Mutational analysis of a nanobody designed against IsiD

The target was IsiD from Cyanophyceae, possibly one domain of it: MTASITPERLAAFDEAMAAELARRLEEDDYPSPFDGLTDWHLMRALAIHRPELARPYVHLVDQEPFDED

The starting nanobody (VHH) was: QVQLQESGGGLVQAGGSLRLSCAASGRTDRTRAMGWFRQAPGKEREFVAAIKWKRGSTYDADSVKGRFAISRDNAKNTVYLQMNSLKPEDTAVYYCAALFGYYFSTSESAWAYWGQGTQVTVSS

Backbone model:
């Protein structure tokens, strides 16, 4: 993870930022398969801590992470 | 549900090549990546290679990097594994798998659907 997911970072999100995050995840707009994980974790944190903002996008983070290596 | 059918396995001499195919059918609209795992006798199933379905980015395990190449044909809902410079250590049952979620992982527990496997045997 390149940056921490903090309460301050989550509080700074608005509807446009959440929509762009969702667009990148939905479209797989990343150079490699692992590059999207930071965005996945950020959307997951929004779903937990800012559910009103993440509600349209919860389908992108429905599954628990399985990478335990 | 998604059904996966592997083909292209067989016996080949060391240094040789094979191309595996995996055809996907059924409800494939939720598939986010396709990939290959393999299992040698007495070993755990291990990740080999994956390709993201929408943008086609790939990731290869270190043990096969530079020798194997994963590719896809979206019109046929098919992925391929080109295996070059084969070694006896590559002998295994090769499994095609499909990943539904947006969390990419090389852990087998993350992959929702599996084929029945195709045997690849590399003789010395």
């Amino acid at each position: 993870m390149t940056a921490s997911i903090t309460p301050e970072r989550l509080a700074a999100f608005d509807e446009a930022m959440a929509a762009e995050l969702a667009r990148r995840l939905e479209e797989d707009d990343y150079p490699s398969p692992f590059d999207g994980l930071t965005d996945w974790h950020l959307m997951r944190a929004l779903a937990i801590h800012r559910p009103e903002l993440a509600r349209p996008y919860v389908h992108l983070v429905d599954q628990e992470p399985f990478d335990e290596d | 549900q998604v059904q996966l059918q592997e083909s292209g396995g067989g016996l080949v001499q060391a240094g040789g090549s094979l191309r595996l195919s995996c055809a996907a059918s059924g409800r494939t609209d939720r598939t986010r990546a396709m990939g290959w795992f393999r299992q040698a006798p007495g070993k755990e199933r291990e990740f080999v290679a994956a390709i993201k379905w929408k943008r086609g980015s790939t990731y290869d395990a270190d043990s096969v990097k530079g020798r194997f190449a994963i590719s896809r044909d979206n019109a046929k809902n098919t992925v391929y594994l080109q295996m070059n410079s084969l070694k006896p250590e590559d002998t295994a049952v090769y499994y095609c798998a499909a990943l539904f979620g947006y969390y990419f992982s090389t852990s087998e527990s993350a992959w929702a659907y599996w084929g029945q496997g195709t045997q690849v045997t590399v003789s010395s």

Residues are numbered sequentially along each chain, without an antibody numbering scheme. The site on IsiD combined an acidic stretch, Glu26 to Asp29, with a nonpolar surface including Pro33, Phe34, Leu37, Trp40 and Leu60. The binder's CDR2 faced the acidic stretch, and its CDR3 lay against the nonpolar surface. All structures and outcomes here are model predictions, and none has been checked by experiment. Each mutant was made from and compared with the template, the best design up to that point.

1. G101L/S105T altered CDR3, where Gly101 grazed the target's Gln63 and Ser105 made no steady contact. The mutant was a better predicted binder and became the template. Leu101 packed against Gln63, and Thr105 brushed the target's Phe34. The pose shifted, loosening some CDR2 packing while the binder's Arg32 gained hydrogen bonds to the backbone of IsiD's Leu25 and Glu26. Larger side chains may have filled the interface better, but neither mutation was tried alone.

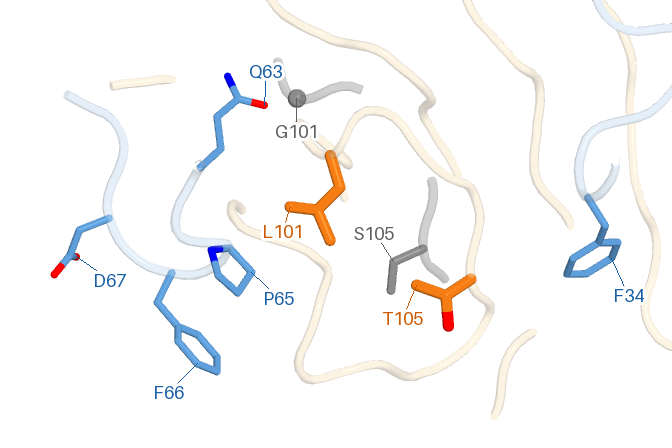
G101L/S105T near the target's Phe34 and Gln63, with old side chains in gray, new ones in orange and target residues in blue. In every panel, a dashed line is a polar contact in that particular model; some don't hold up in repeat predictions, and the text doesn't count them.

2. R32N/F104V replaced Arg32 in CDR1, with its backbone hydrogen bonds, and Phe104 in CDR3, which rested on the target's Pro33 and Phe34. By the model, this mutant was far less likely to bind. No reliable pose emerged. Both side chains may have been too short to reach their partners, although their effects could not be separated.

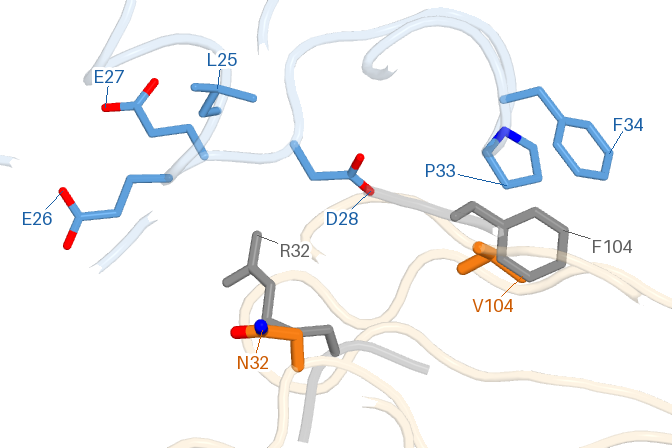
R32N/F104V with the target's Leu25, Glu26, Pro33 and Phe34.

3. S57L changed a CDR2 serine that lay against the target's Pro33. The mutation was predicted to be beneficial and was carried into the template. Leu57 packed on the target's Ser32. Nearby, the binder's Tyr59 regained contact with Pro33, while Lys52 again packed on IsiD's Asp28 and hydrogen-bonded to the Pro33 backbone. The larger, nonpolar side chain probably helped seat CDR2 against this loop.

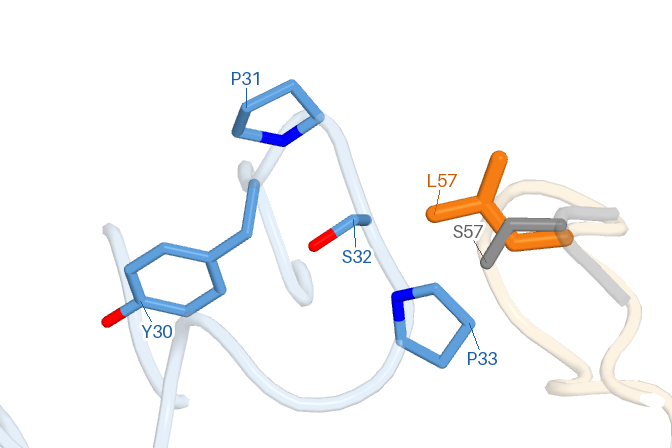
S57L beside the target loop from Tyr30 to Pro33.

4. R27N replaced a CDR1 arginine that had no steady contact with IsiD. The change was predicted to be neutral and was not kept. Asn27 only skimmed the target's Glu68, suggesting that this position contributed little.

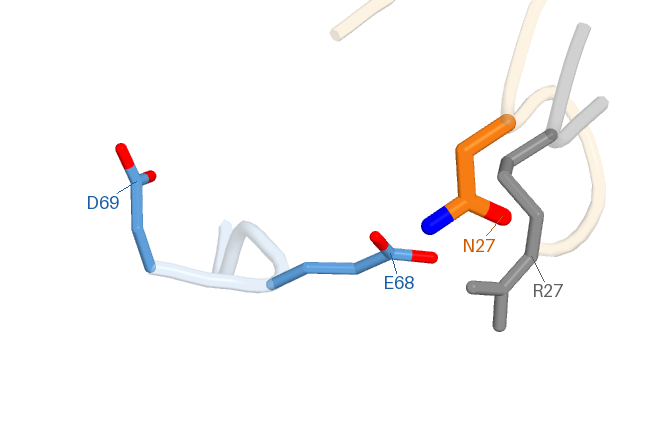
R27N near the target's Glu68 and Asp69.

5. Y102R substituted the CDR3 tyrosine that packed against the target's Glu26 and Leu60. The result was a much poorer predicted binder. The model could not place it with confidence. Although arginine could in principle pair with Glu26, a flexible, charged chain was probably a poor replacement for a flat ring against Leu60.

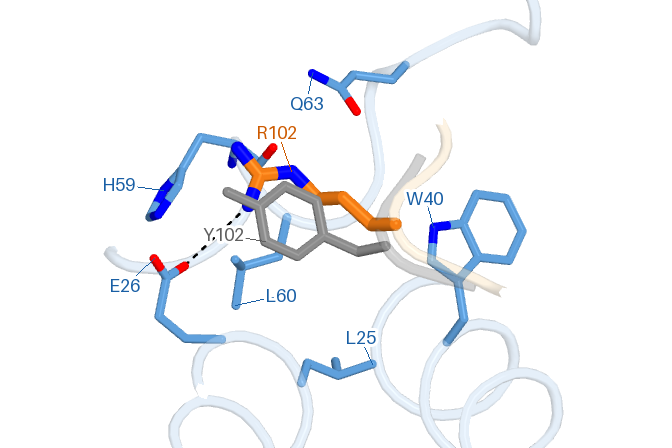
Y102R among the target's Glu26, His59 and Leu60.

6. Y102F/Y103L removed the hydroxyl of Tyr102 and replaced Tyr103, which lay on the target's Leu37 and Trp40. The pair was expected to hurt considerably. Phe102 retained the contacts with Glu26 and Leu60, but Leu103 reached only Trp40. Despite some new CDR2 contacts, the binder's Arg32 and Lys52 lost their hydrogen bonds to the target backbone. Reduced packing at position 103 was a plausible cause, though the missing hydroxyl at 102 may also have mattered.

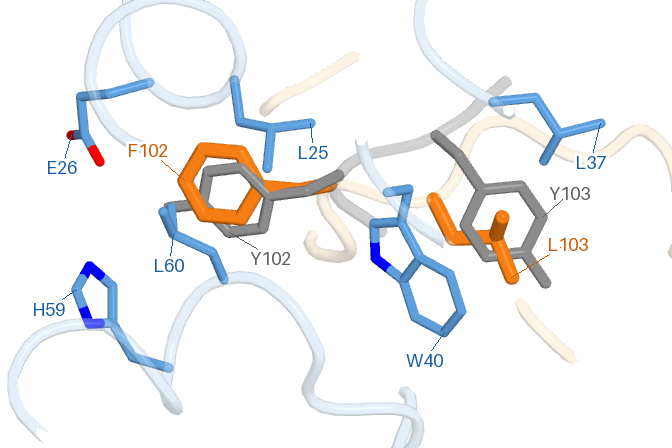
Y102F/Y103L with the target's Glu26, Leu37, Trp40 and Leu60.

7. F104H put histidine in place of the phenylalanine covering the target's Pro33 and Phe34. This single change was predicted to be strongly deleterious. It left no well-defined pose, suggesting that a smaller, polar ring could not stand in for a phenyl group on this nonpolar patch.

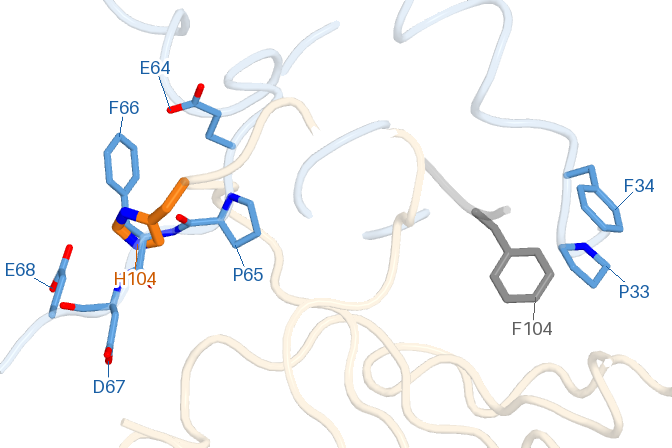
F104H laid onto the template's pose, near the target's Pro33 and Phe34.

8. K52M/R55H replaced basic residues in CDR2. Lys52 had formed a salt bridge with the target's Asp28 and contacted Pro33, while Arg55 had paired with the target's Asp29. The mutant was expected to be a much weaker binder. Met52 kept only the packing on Pro33, and His55 hydrogen-bonded to the backbone of IsiD's Glu27 and Asp28. Both original salt bridges disappeared, and a new one from the binder's Arg32 to Asp28 apparently could not compensate.

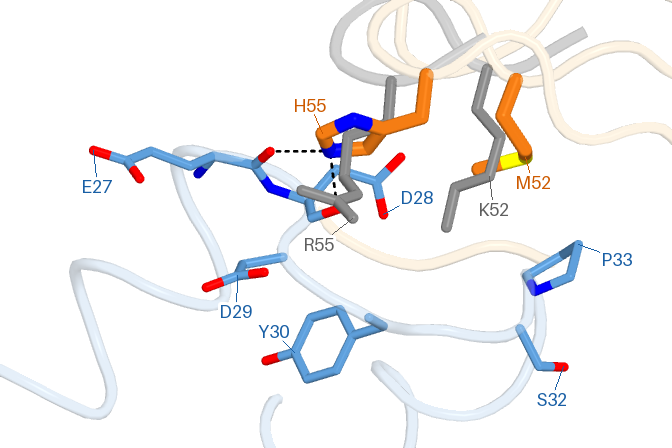
K52M/R55H facing the target's Glu27, Asp28, Asp29 and Pro33.

9. L57R exchanged the leucine resting on the target's Ser32 for arginine. The model rated this mutant less likely to bind. Arg57 traded that packing for a hydrogen bond to the backbone of IsiD's Tyr30, and the binder's Arg55 lay close to the like-charged Arg23 of the target. Nonpolar packing seemed more useful here than added charge.

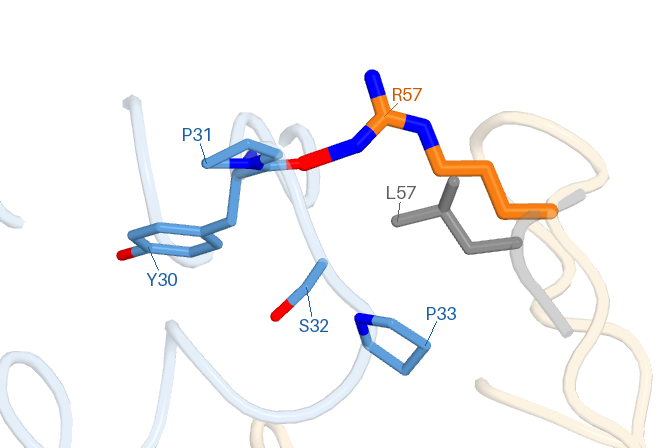
L57R beside the target's Tyr30, Pro31, Ser32 and Pro33.

10. T105L enlarged the CDR3 threonine that lightly touched the target's Phe34. The mutation was expected to hurt severely. No dependable pose was found. So slight a contact did not explain the loss, but leucine may have crowded the interface or disturbed the loop's shape.

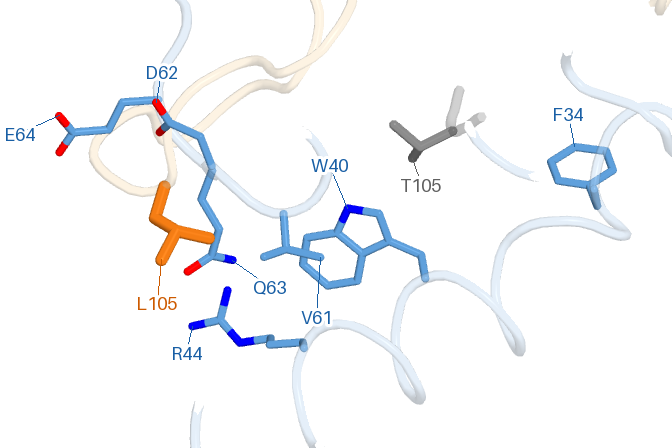
T105L laid onto the template's pose, near the target's Phe34, Trp40 and Gln63.

11. D29S/W53L changed the binder's Asp29 in CDR1 and Trp53 in CDR2, neither of which touched IsiD steadily. The mutant was about as likely to bind, by the model, and the template was retained. The new residues also stayed clear of the target, and only neighboring contacts with IsiD's Pro33 were rearranged, consistent with a peripheral role for both positions.

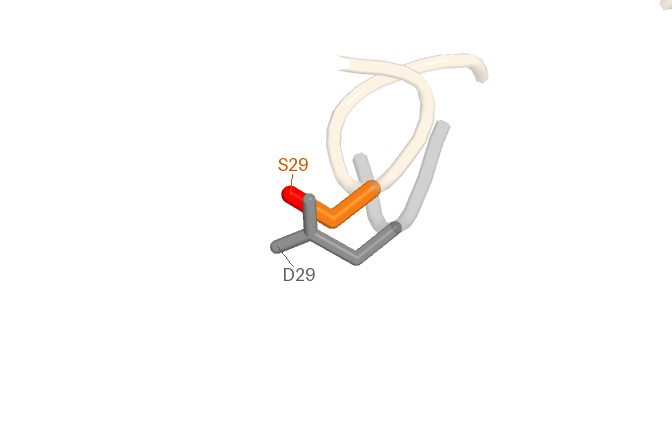
D29S, with no target residue near enough to be drawn.

12. K52Y replaced the lysine that paired with the target's Asp28 and both packed on and hydrogen-bonded to Pro33. This gave a far poorer predicted binder, for which the model found no convincing pose. Tyrosine, like methionine earlier, could not supply the salt bridge, and its rigid ring may also have fitted badly.

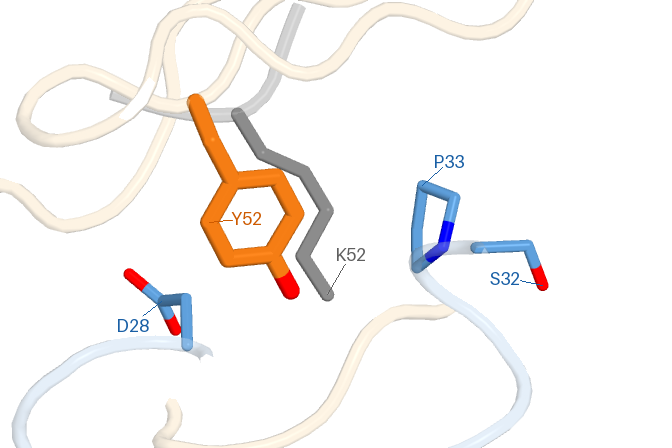
K52Y near the target's Asp28, Ser32 and Pro33.

13. R32K exchanged one basic residue for another where the binder hydrogen-bonded to the backbone of the target's Leu25 and Glu26. The mutation was predicted to be deleterious. Lys32 made no steady contact. Charge alone therefore seemed insufficient, probably because the backbone carbonyls were better served by arginine's longer reach and broad guanidinium group.

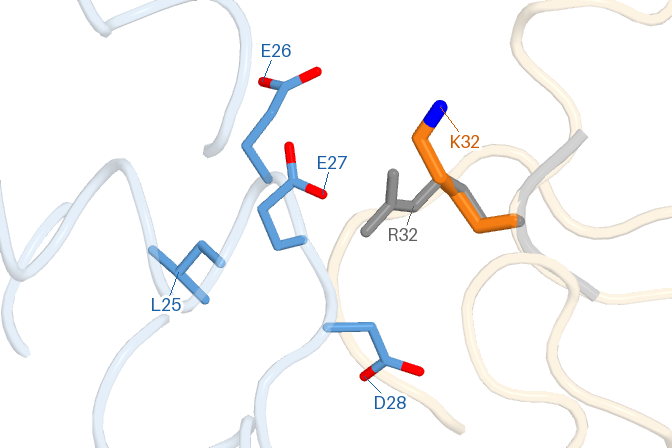
R32K opposite the target's Leu25 to Asp28.

14. R55K/F104N altered Arg55, the partner of the target's Asp29, together with Phe104, which packed on the target's Pro33 and Phe34. The mutant was far less likely to bind, by the model. Its pose was unresolved. Given the F104H result, a small polar residue at 104 could have been enough to explain this, so the effect of Lys55 remained unknown.

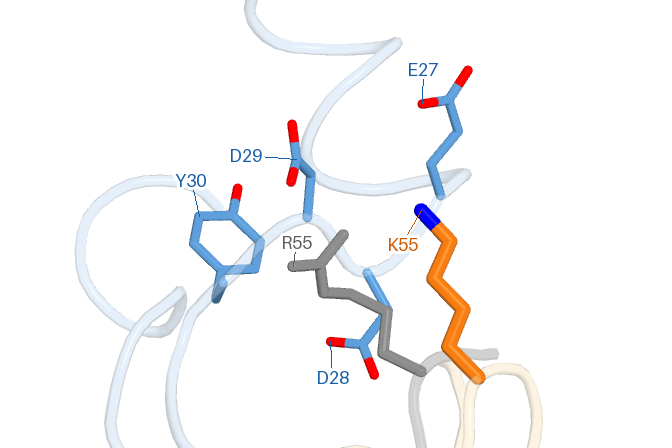
R55K near the target's Glu27, Asp28 and Asp29.

15. Y103M substituted methionine for the tyrosine lying on the target's Leu37 and Trp40. The mutant was expected to be a much weaker binder. Met103 still touched both residues, but, as with Y102F/Y103L, CDR2 shifted its contacts and the binder's Arg32 and Lys52 lost their hydrogen bonds to the target backbone. The rigid tyrosine ring may have held the binder in an orientation that aliphatic side chains could not maintain.

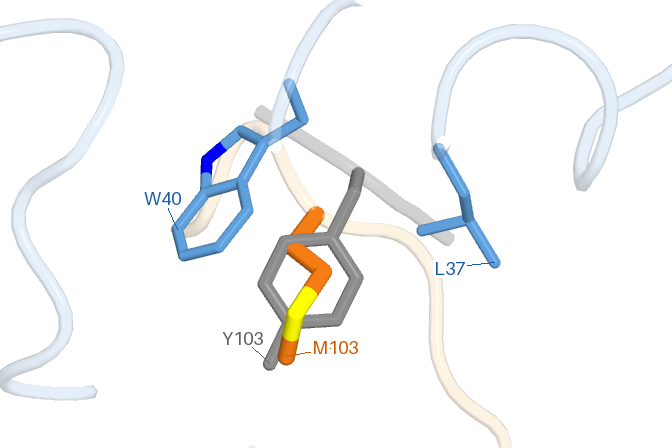
Y103M against the target's Leu37 and Trp40.

16. K54E reversed the charge of a CDR2 lysine that packed on the target's Glu27 and Asp28 and formed a salt bridge with Glu27. The change was expected to hurt. Glu54 kept the packing but lost the salt bridge. Repulsion from the acidic stretch probably outweighed a new hydrogen bond between the binder's Arg55 and the Asp28 backbone.

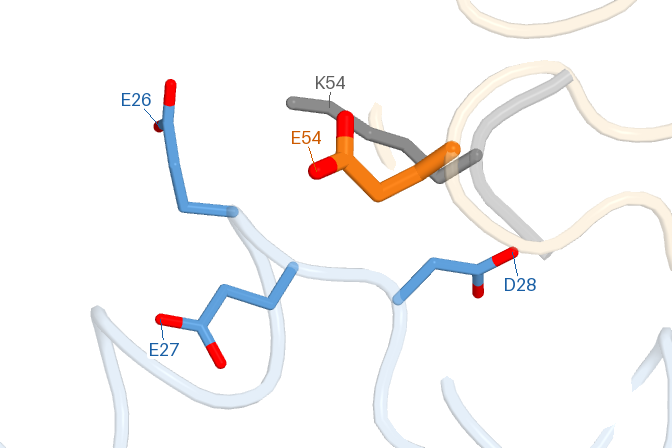
K54E facing the target's Glu26, Glu27 and Asp28.

The best design was mutant 3, carrying S57L/G101L/S105T: QVQLQESGGGLVQAGGSLRLSCAASGRTDRTRAMGWFRQAPGKEREFVAAIKWKRGLTYDADSVKGRFAISRDNAKNTVYLQMNSLKPEDTAVYYCAALFLYYFTTSESAWAYWGQGTQVTVSS

It was a far better predicted binder than the starting nanobody, although its modelled interface was only moderately confident. At the edge of the site, its Gln1 and Tyr113 also hydrogen-bonded to the target's Asp67.

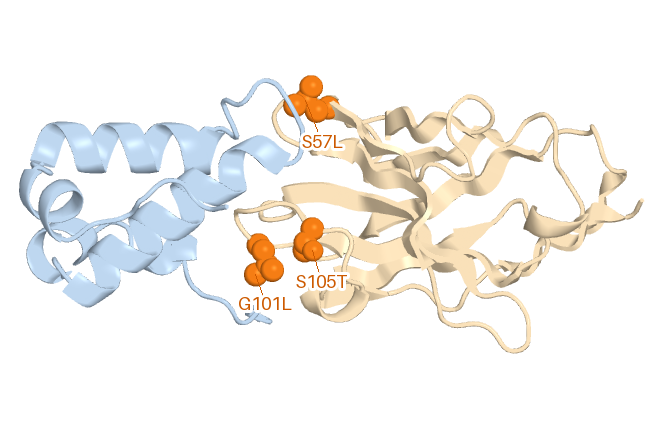
The final complex, with the target in pale blue, the binder in pale orange and side chains that differ from the start as orange spheres.

The predictions favored a binder that met IsiD's acidic stretch with basic side chains: Lys52 for the target's Asp28, Lys54 for Glu27 and Arg32 for the backbone of Leu25 and Glu26. Arg55 paired with the target's Asp29, though it was never varied alone. On the nonpolar surface, the model favored aromatic rings, with the binder's Tyr102 on Leu60, Tyr103 on Leu37 and Trp40, and Phe104 on Pro33 and Phe34. It also preferred leucine at binder position 57 and, as a pair, Leu101 and Thr105, while positions 27, 29 and 53 tolerated the changes tried. The changes to avoid, by these predictions, were removing or reversing the interface's positive charges, substituting lysine for Arg32, replacing the CDR3 rings with aliphatic or more polar side chains, adding charge at 57 and adding bulk beyond threonine at 105.